User: My target is a DUF3572 family protein from an unclassified Methylobacterium: MNRKSLQDDGSTRATAADHNLAVDVLGWMVADEDRLFPFLNATGLSPEDVRASLSDPAFLVGVLDHVMGDEPVLLACAQGLDIKPERIAAAWRRLSPQQSDEF

My starting nanobody is: EVQLVESGGGLVQPGGSLRLSCAASGYIDDDYLMGWYRQAPGKGREFVAAILRSDNAFYADSVKGRFTISRDNSKNTVYLQMNSLRAEDTAVYYCAAVDLGSLYYRYWGQGTQVTVSS

In silico complex, binder last:
């Protein structure tokens, strides 16, 4: 009965769309210092130490971690980007390093 | 190596409309965030609107529903359509391009004055 897609991407496999969404979240956050500075403070990064790379998965996961860890920020981001918060959560899950053993 | 030139500012009555343009003189690829900021007298700079390479746009709450940002890639130009203008929209409006790959590197225009007054 499962009508789920049989696209065998390994369930935790990130897509280019997930990467692009993480970049959009970064853009949303960077556009407003009130959003950017709490992220820098939470990670311990200084402005001079941050060399963000759009190809760096660890950095993009860190951006999503920050948003996912603060529900008001998550909801504001989703509203700002005109997407559902579940789409952000799905990208976060697929982009995060996974060490689960199925449980 | 990228310069941004704003135009379209001016004096307008409350409830009126203006359309700002920001033309880039160099190449701005899809990894740049293009946006508008403004600074009213006696206030700090504040975010107004931005458009992402995905063409998703987002706005400050104070302008949502009244302002629309758009992009014409063939002219390397970003626009801000400002409708239902209010006195509190009076400010110098700045175009910005942010290189998301380096986070802190930003190109700024010189600004264009928008004055909403009867």
């Amino acid at each position: 009965m499962n009508r789920k897609s049989l696209q065998d991407d390994g369930s935790t496999r990130a897509t280019a769309a997930d990467h692009n969404l993480a970049v959009d979240v970064l853009g949303w956050m960077v556009a407003d210092e009130d959003r950017l500075f709490p992220f820098l403070n939470a990670t311990g990064l200084s402005p001079e130490d941050v060399r963000a790379s759009l190809s760096d998965p660890a950095f993009l996961v860190g951006v999503l971690d920050h948003v996912m860890g603060d529900e008001p920020v998550l909801l504001a981001c989703a509203q700002g980007l005109d997407i559902k918060p579940e789409r952000i959560a799905a990208a976060w899950r697929r982009l995060s390093p996974q060490q689960s053993d199925e449980f | 190596e990228v310069q941004l030139v704003e135009s379209g500012g001016g004096l307008v009555q409350p409830g009126g409309s203006l359309r700002l343009s920001c033309a880039a003189s160099g190449y701005i690829d899809d990894d740049y965030l293009m946006g508008w900021y403004r600074q009213a007298p006696g206030k700090g700079r504040e975010f107004v609107a931005a458009i992402l390479r995905s063409d998703n746009a987002f706005y400050a709450d104070s302008v949502k529903g009244r302002f629309t940002i758009s992009r014409d890639n063939s002219k390397n130009t970003v626009y801000l359509q400002m409708n239902s203008l209010r006195a509190e929209d009076t400010a110098v409006y700045y175009c910005a391009a942010v290189d998301l790959g380096s986070l802190y590197y930003r190109y700024w225009g010189q600004g264009t004055q928008v004055t909403v007054s009867s």

Where do they meet?

Advisor: On a mostly helical site, where target Trp28, Val30, Leu36, Leu40, Val50 and Leu54 offer hydrophobic surface and Asp24 a negative charge. All structures and binding effects here are computed, not measured. Numbering is sequential along each chain, not an antibody scheme.

User: The first variant has the binder mutations p.Leu33Tyr and p.Arg53Gln. Leu33 in CDR1 rests on target Gly27 and Ala31; Arg53 in CDR2 grazes target Val23. Would binding suffer?

Advisor: Yes, predicted binding suffers. Tyr33 keeps the same partners and Gln53 settles against target Val23, so the contacts don't explain the loss.

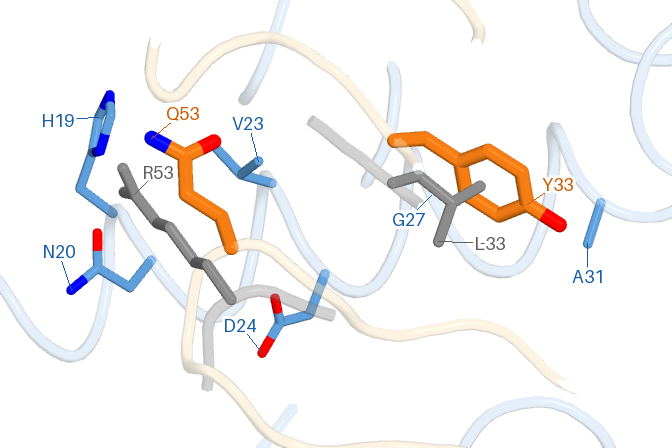
Mutations p.Leu33Tyr and p.Arg53Gln near target Val23, Gly27 and Ala31, with old side chains gray, new ones orange and target residues blue. These views use one predicted model apiece and draw its polar contacts as dashes; the description keeps to bonds found in a majority of the models.

User: Take p.Phe58Trp, p.Leu100Asp and p.Tyr104Glu. Phe58 in CDR2 covers target Gly27, Trp28 and Ala31. In CDR3, Leu100 meets target Gly27 and Leu54, and Tyr104 target Leu40 and Pro47. What's the effect, in brief?

Advisor: Strongly negative, as predicted. No reliable pose emerges, plausibly because two acids now face hydrophobic surface.

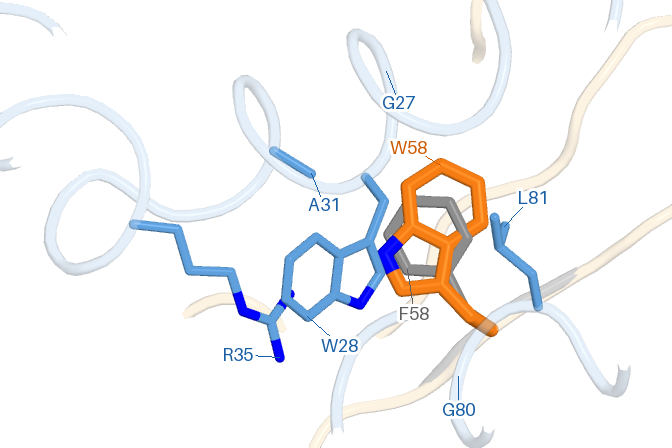
Mutation p.Phe58Trp, overlaid on the earlier pose, near target Trp28 and Ala31.

User: Combine p.Phe58Trp with p.Leu100Ile and p.Leu103Asp instead. Leu103 in CDR3 touches target Leu26 and Val50. Does the binder attach better?

Advisor: No, it is predicted to attach far less well, with no dependable pose. Burying Asp103 may be costly, though Trp58 is also suspect.

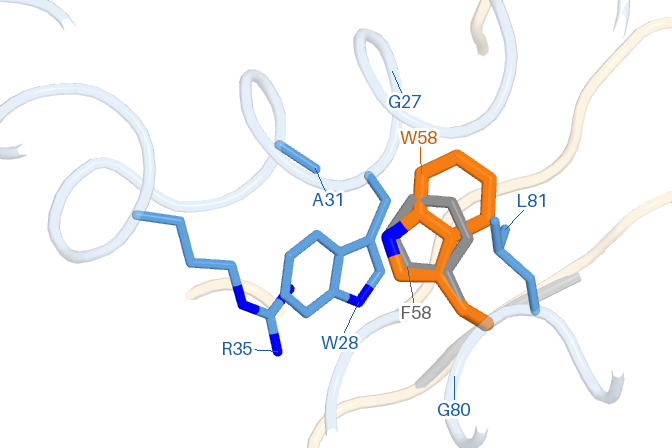
Mutation p.Phe58Trp, overlaid on the earlier pose, beside target Gly27 and Trp28.

User: Leu52 in CDR2 leans on target Asp24, and Tyr104 on target Leu40 and Pro47. Would binding suffer with p.Leu52Phe and p.Tyr104Val?

Advisor: Yes, modelled binding suffers. Phe52 adds target Gly27, but Val104 reaches only target Pro47, so lost hydrophobic coverage may matter.

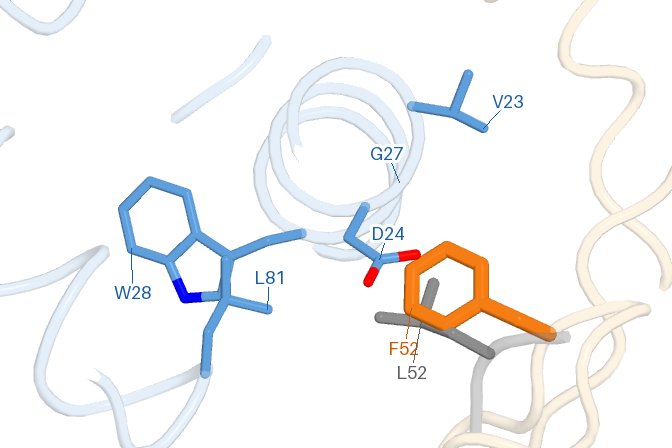
Mutation p.Leu52Phe near target Asp24 and Gly27.

User: What's the effect of p.Leu52Ala, p.Asn56Asp and p.Phe58Tyr? Leu52 touches target Asp24, Asn56 hydrogen-bonds to it, and Phe58 covers target Trp28.

Advisor: Strongly negative in the prediction, with no settled pose. Asp56 may repel target Asp24, while alanine offers less packing surface.

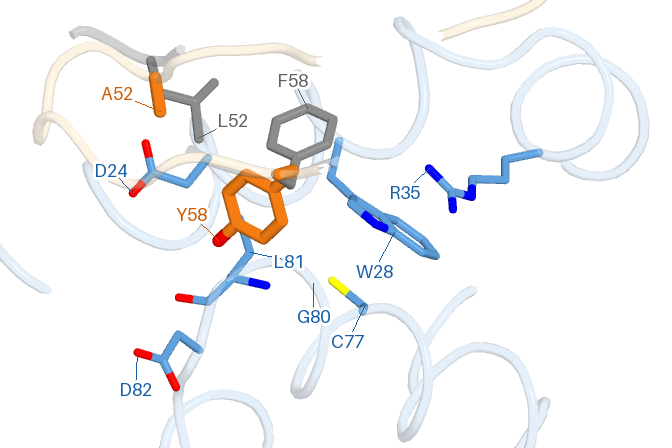
Mutations p.Phe58Tyr and p.Leu52Ala, overlaid on the earlier pose, near target Asp24 and Trp28.

User: Change two of those positions differently, with p.Leu52Met and p.Phe58Arg, plus p.Gly101Ser. Gly101 in CDR3 skims target Arg51 through Leu54. Does it attach better?

Advisor: No, predicted attachment is much weaker and its placement uncertain. Arg58 may sit poorly near target Arg35, a like charge.

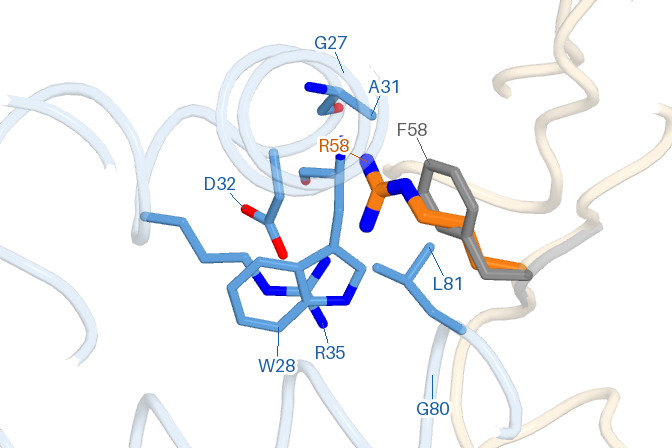
Mutation p.Phe58Arg, overlaid on the earlier pose, near target Trp28 and Arg35.

User: Would binding suffer if p.Asn56Asp and p.Phe58His replaced those partners of target Asp24 and Trp28?

Advisor: Yes, predicted binding suffers badly, leaving no reliable pose. Repulsion between acids or a more polar ring could be responsible.

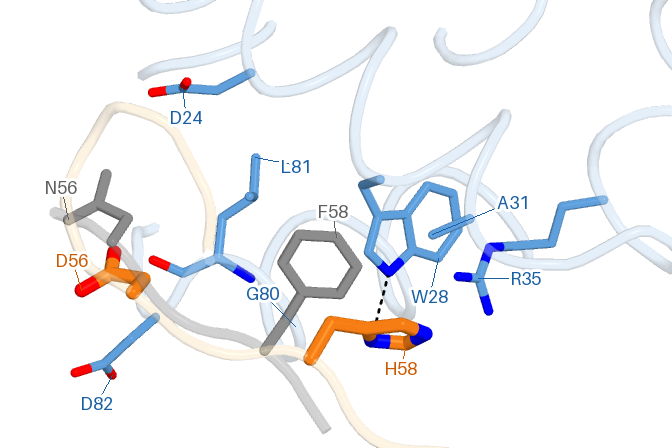
Mutations p.Phe58His and p.Asn56Asp near target Asp24 and Trp28.

User: Consider p.Phe58Ile, p.Gly101Ser and p.Leu103Ile. Phe58 covers target Gly27, Trp28 and Ala31, Gly101 makes little contact, and Leu103 meets target Leu26 and Val50. The effect?

Advisor: Positive, by prediction, so this replaces the start as the working design. Ile58 keeps target Trp28, Ile103 meets target Val30 and Val50, and Ser101 stays peripheral. Binder Ser54 gains a backbone hydrogen bond with target Asp24. The isoleucines may fit the helices better, but no mutation is isolated.

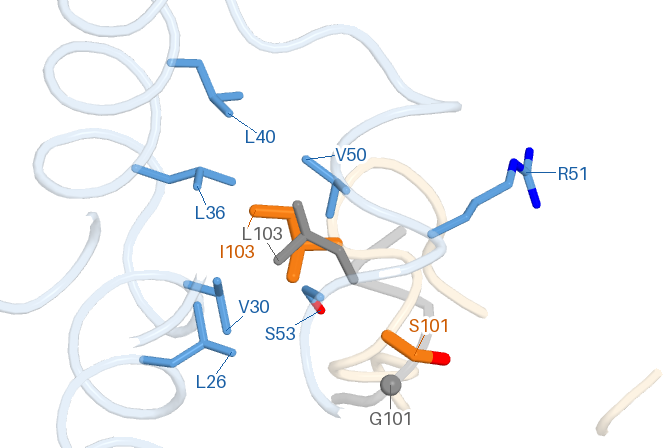
Mutations p.Leu103Ile and p.Gly101Ser near target Val30, Val50 and Arg51.

User: Leu52 now touches target Asp24 and Gly27, while Ser102 brushes target Val50. After p.Leu52Asp and p.Ser102Asn, does it attach better?

Advisor: No, it is expected to attach far less well, and no clear pose forms. Asp52 probably repels target Asp24.

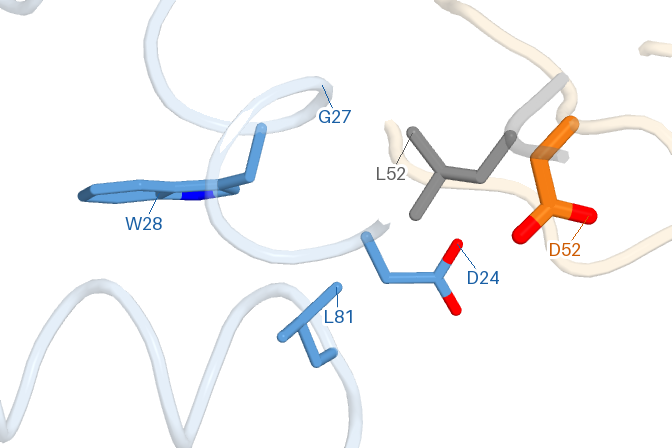
Mutation p.Leu52Asp, overlaid on the earlier pose, near target Asp24 and Gly27.

User: Try p.Leu52Gly and p.Ser102Ala there, with p.Val98Leu in CDR3, where valine grazes target Val30. Would binding suffer?

Advisor: Yes, severely, in a different predicted pose. Gly52 skims target Glu33 and Phe37, Leu98 meets target Pro47, and Ala102 has no stable partner. Losing Leu52 may unseat CDR2.

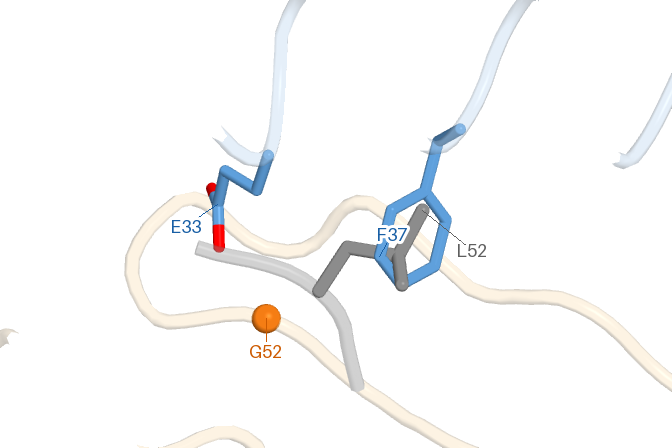
Mutation p.Leu52Gly near target Glu33 and Phe37, with the old binder overlaid on the new pose.

User: Ser54 hydrogen-bonds to target Asp24, Ser102 brushes target Val50, and Ile103 meets target Val30 and Val50. What's the effect of p.Ser54Tyr, p.Ser102Glu and p.Ile103Phe?

Advisor: Negative, as computed. Phe103 reaches more hydrophobic surface, including target Leu36 and Leu40, but Glu102 finds no lasting partner and Tyr54 bonds to target Asn20 instead. Losing serine's bonds may outweigh the added packing.

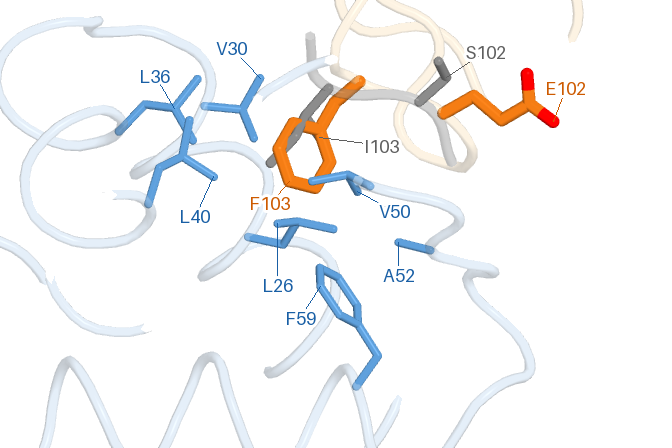
Mutations p.Ile103Phe and p.Ser102Glu near target Leu36, Leu40 and Val50.

User: Asn56 now only grazes target Asp24, and Leu100 lies against target Leu26 and Leu54. After p.Asn56Arg and p.Leu100Ile, does it attach better?

Advisor: Yes, it is predicted to attach better, and this becomes the working design. Arg56 forms a salt bridge with target Asp24, lies against target Leu81 and hydrogen-bonds to that leucine's backbone. Ile100 keeps only target Leu54. Arginine's new contacts plausibly outweigh some lost packing, though the mutations come together.

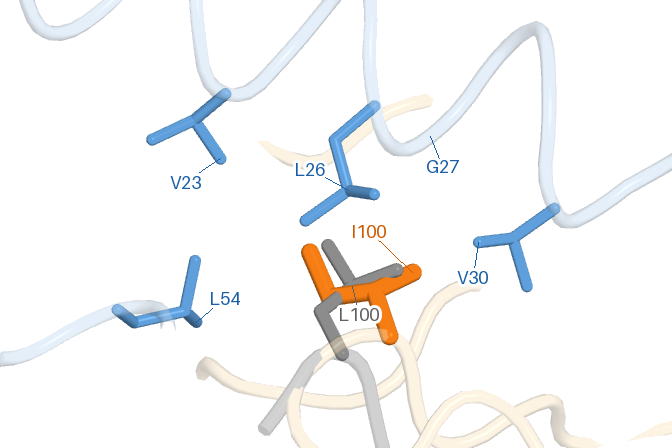
Mutation p.Leu100Ile near target Leu26 and Leu54.

User: Arg53 skims target Val23, Asp24 and Leu54; Ile58 rests on target Trp28. Would binding suffer with p.Arg53Val and p.Ile58His?

Advisor: Yes, predicted binding drops sharply. Yet Val53 meets target Val23, and His58 keeps target Trp28 while hydrogen-bonding to target Arg35. These contacts leave the drop unexplained.

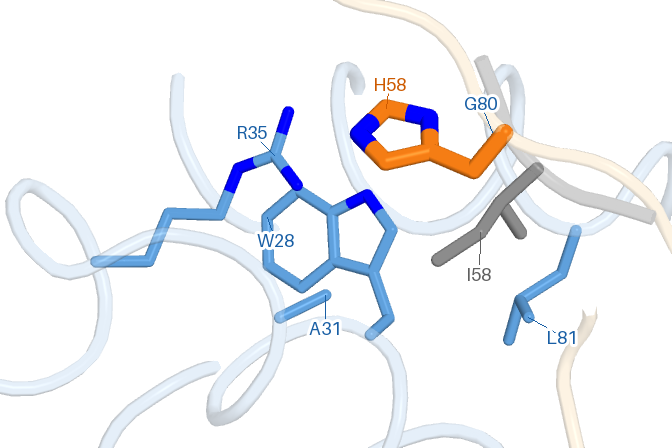
Mutation p.Ile58His near target Trp28 and Arg35.

User: What's the effect of p.Arg56Ile, p.Val98Leu and p.Arg106Asp? Arg56 links target Asp24 and Leu81. Val98 grazes target Val30, whose backbone accepts a hydrogen bond from binder Arg106.

Advisor: Strongly negative, as modelled. Ile56 keeps only packing against target Leu81, Leu98 stays marginal, and Asp106 has no steady partner. Losing both arginines' polar contacts is a likely cause.

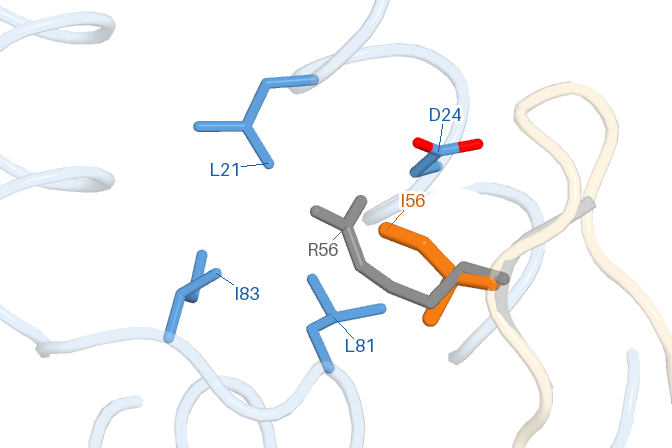
Mutation p.Arg56Ile near target Asp24 and Leu81.

User: Pair p.Arg56Ile with p.Ile103Tyr and p.Tyr104Phe instead. Ile103 now spans target Val30, Leu36, Leu40, Pro47 and Val50, while Tyr104 touches target Pro47. Does it attach better?

Advisor: No, predicted attachment is about as before, so the working design stays. Ile56 again lacks the salt bridge. Phe104 takes over most of the hydrophobic patch and Tyr103 hydrogen-bonds to the backbone of target Leu45, which may compensate.

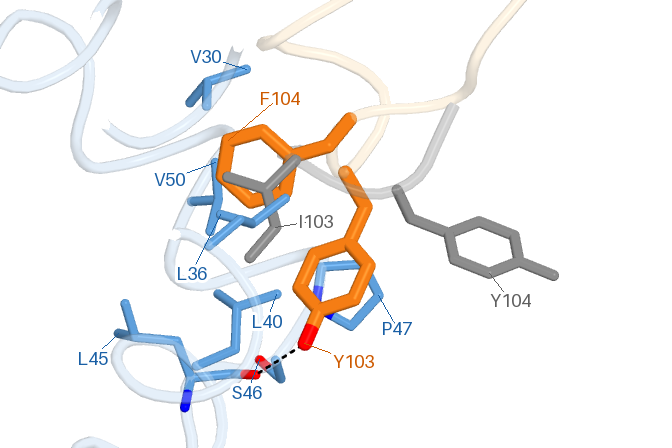
Mutations p.Ile103Tyr and p.Tyr104Phe near target Leu40, Leu45 and Pro47, with the old binder overlaid on the new pose.

User: Ser54 hydrogen-bonds to target Asp24, and Ile100 touches target Leu54. Would binding suffer with p.Ser54Asn and p.Ile100Val?

Advisor: Yes, computed binding suffers greatly, although both new residues keep those contacts. Binder Arg56 loses its packing against target Leu81, but that hardly explains so large a drop.

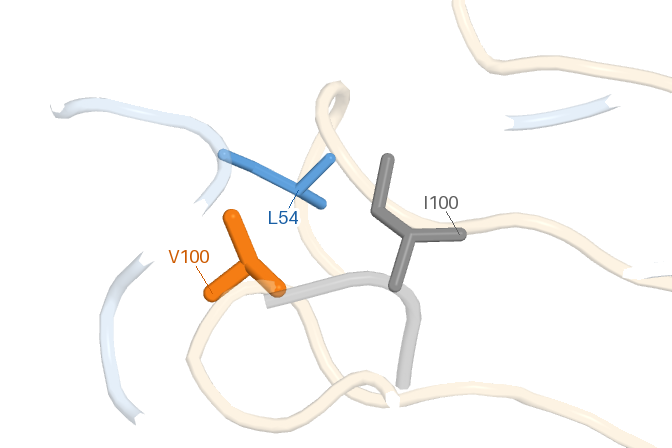
Mutation p.Ile100Val near target Leu54, with the old binder overlaid on the new pose.

User: Leu52 meets target Asp24 and Gly27, Ser102 now touches target Arg51, and Ile103 spans the hydrophobic patch. What's the effect of p.Leu52Gln, p.Ser102Leu and p.Ile103Tyr?

Advisor: The prediction is strongly negative. Gln52 bonds to the backbone of target Asp24 but loses target Gly27, Leu102 keeps target Arg51, and Tyr103 retains only target Leu36 and Leu40. Reduced hydrophobic packing may be responsible.

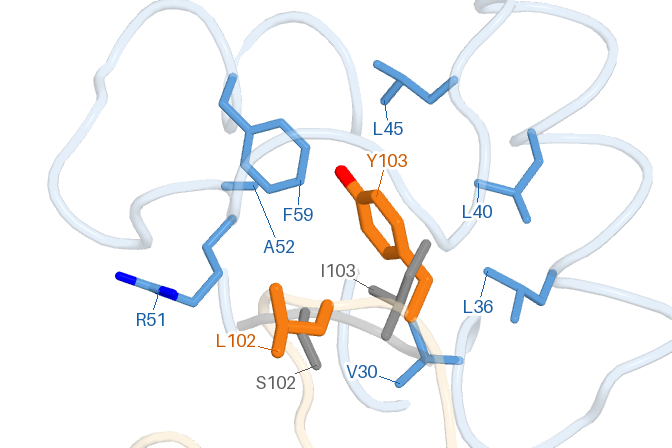
Mutations p.Ile103Tyr and p.Ser102Leu near target Leu36, Leu40 and Arg51.

User: Which design comes out best?

Advisor: The one carrying p.Asn56Arg, p.Phe58Ile, p.Leu100Ile, p.Gly101Ser and p.Leu103Ile. It is predicted to bind far better than the start, with a confidently modelled interface: EVQLVESGGGLVQPGGSLRLSCAASGYIDDDYLMGWYRQAPGKGREFVAAILRSDRAIYADSVKGRFTISRDNSKNTVYLQMNSLRAEDTAVYYCAAVDISSIYYRYWGQGTQVTVSS

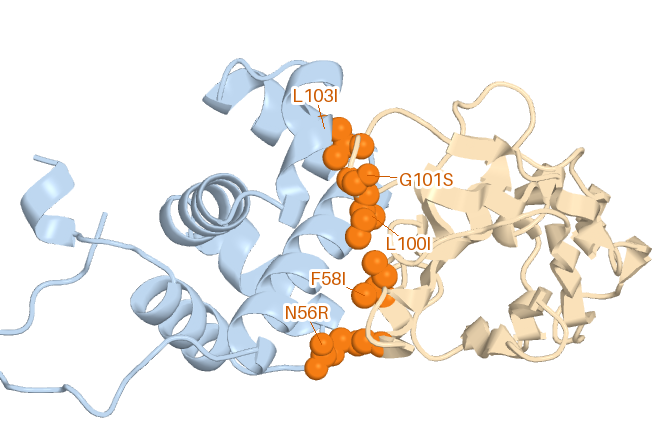
The final complex, with the target pale blue, the binder pale orange and side chains that differ from the start as orange spheres.

User: What does this target want from a binder?

Advisor: The predictions favor hydrophobic packing with polar partners for target Asp24, though every variant combines mutations, so individual preferences are inferred. In CDR2, they favor Leu52 for packing, Ser54 for a hydrogen bond, Arg56 for a salt bridge and aliphatic Ile58 against target Trp28. In CDR3, they favor Ile100 against target Leu54 and a hydrophobic residue such as Ile103 over target Val30, Leu36, Leu40 and Val50. Binder Tyr37 and Arg106 add hydrogen bonds to the target's backbone.

They disfavor acids facing target Asp24 or the hydrophobic surface, replacing binder Leu52 or Ser54, and bulkier or more polar residues than phenylalanine at binder position 58.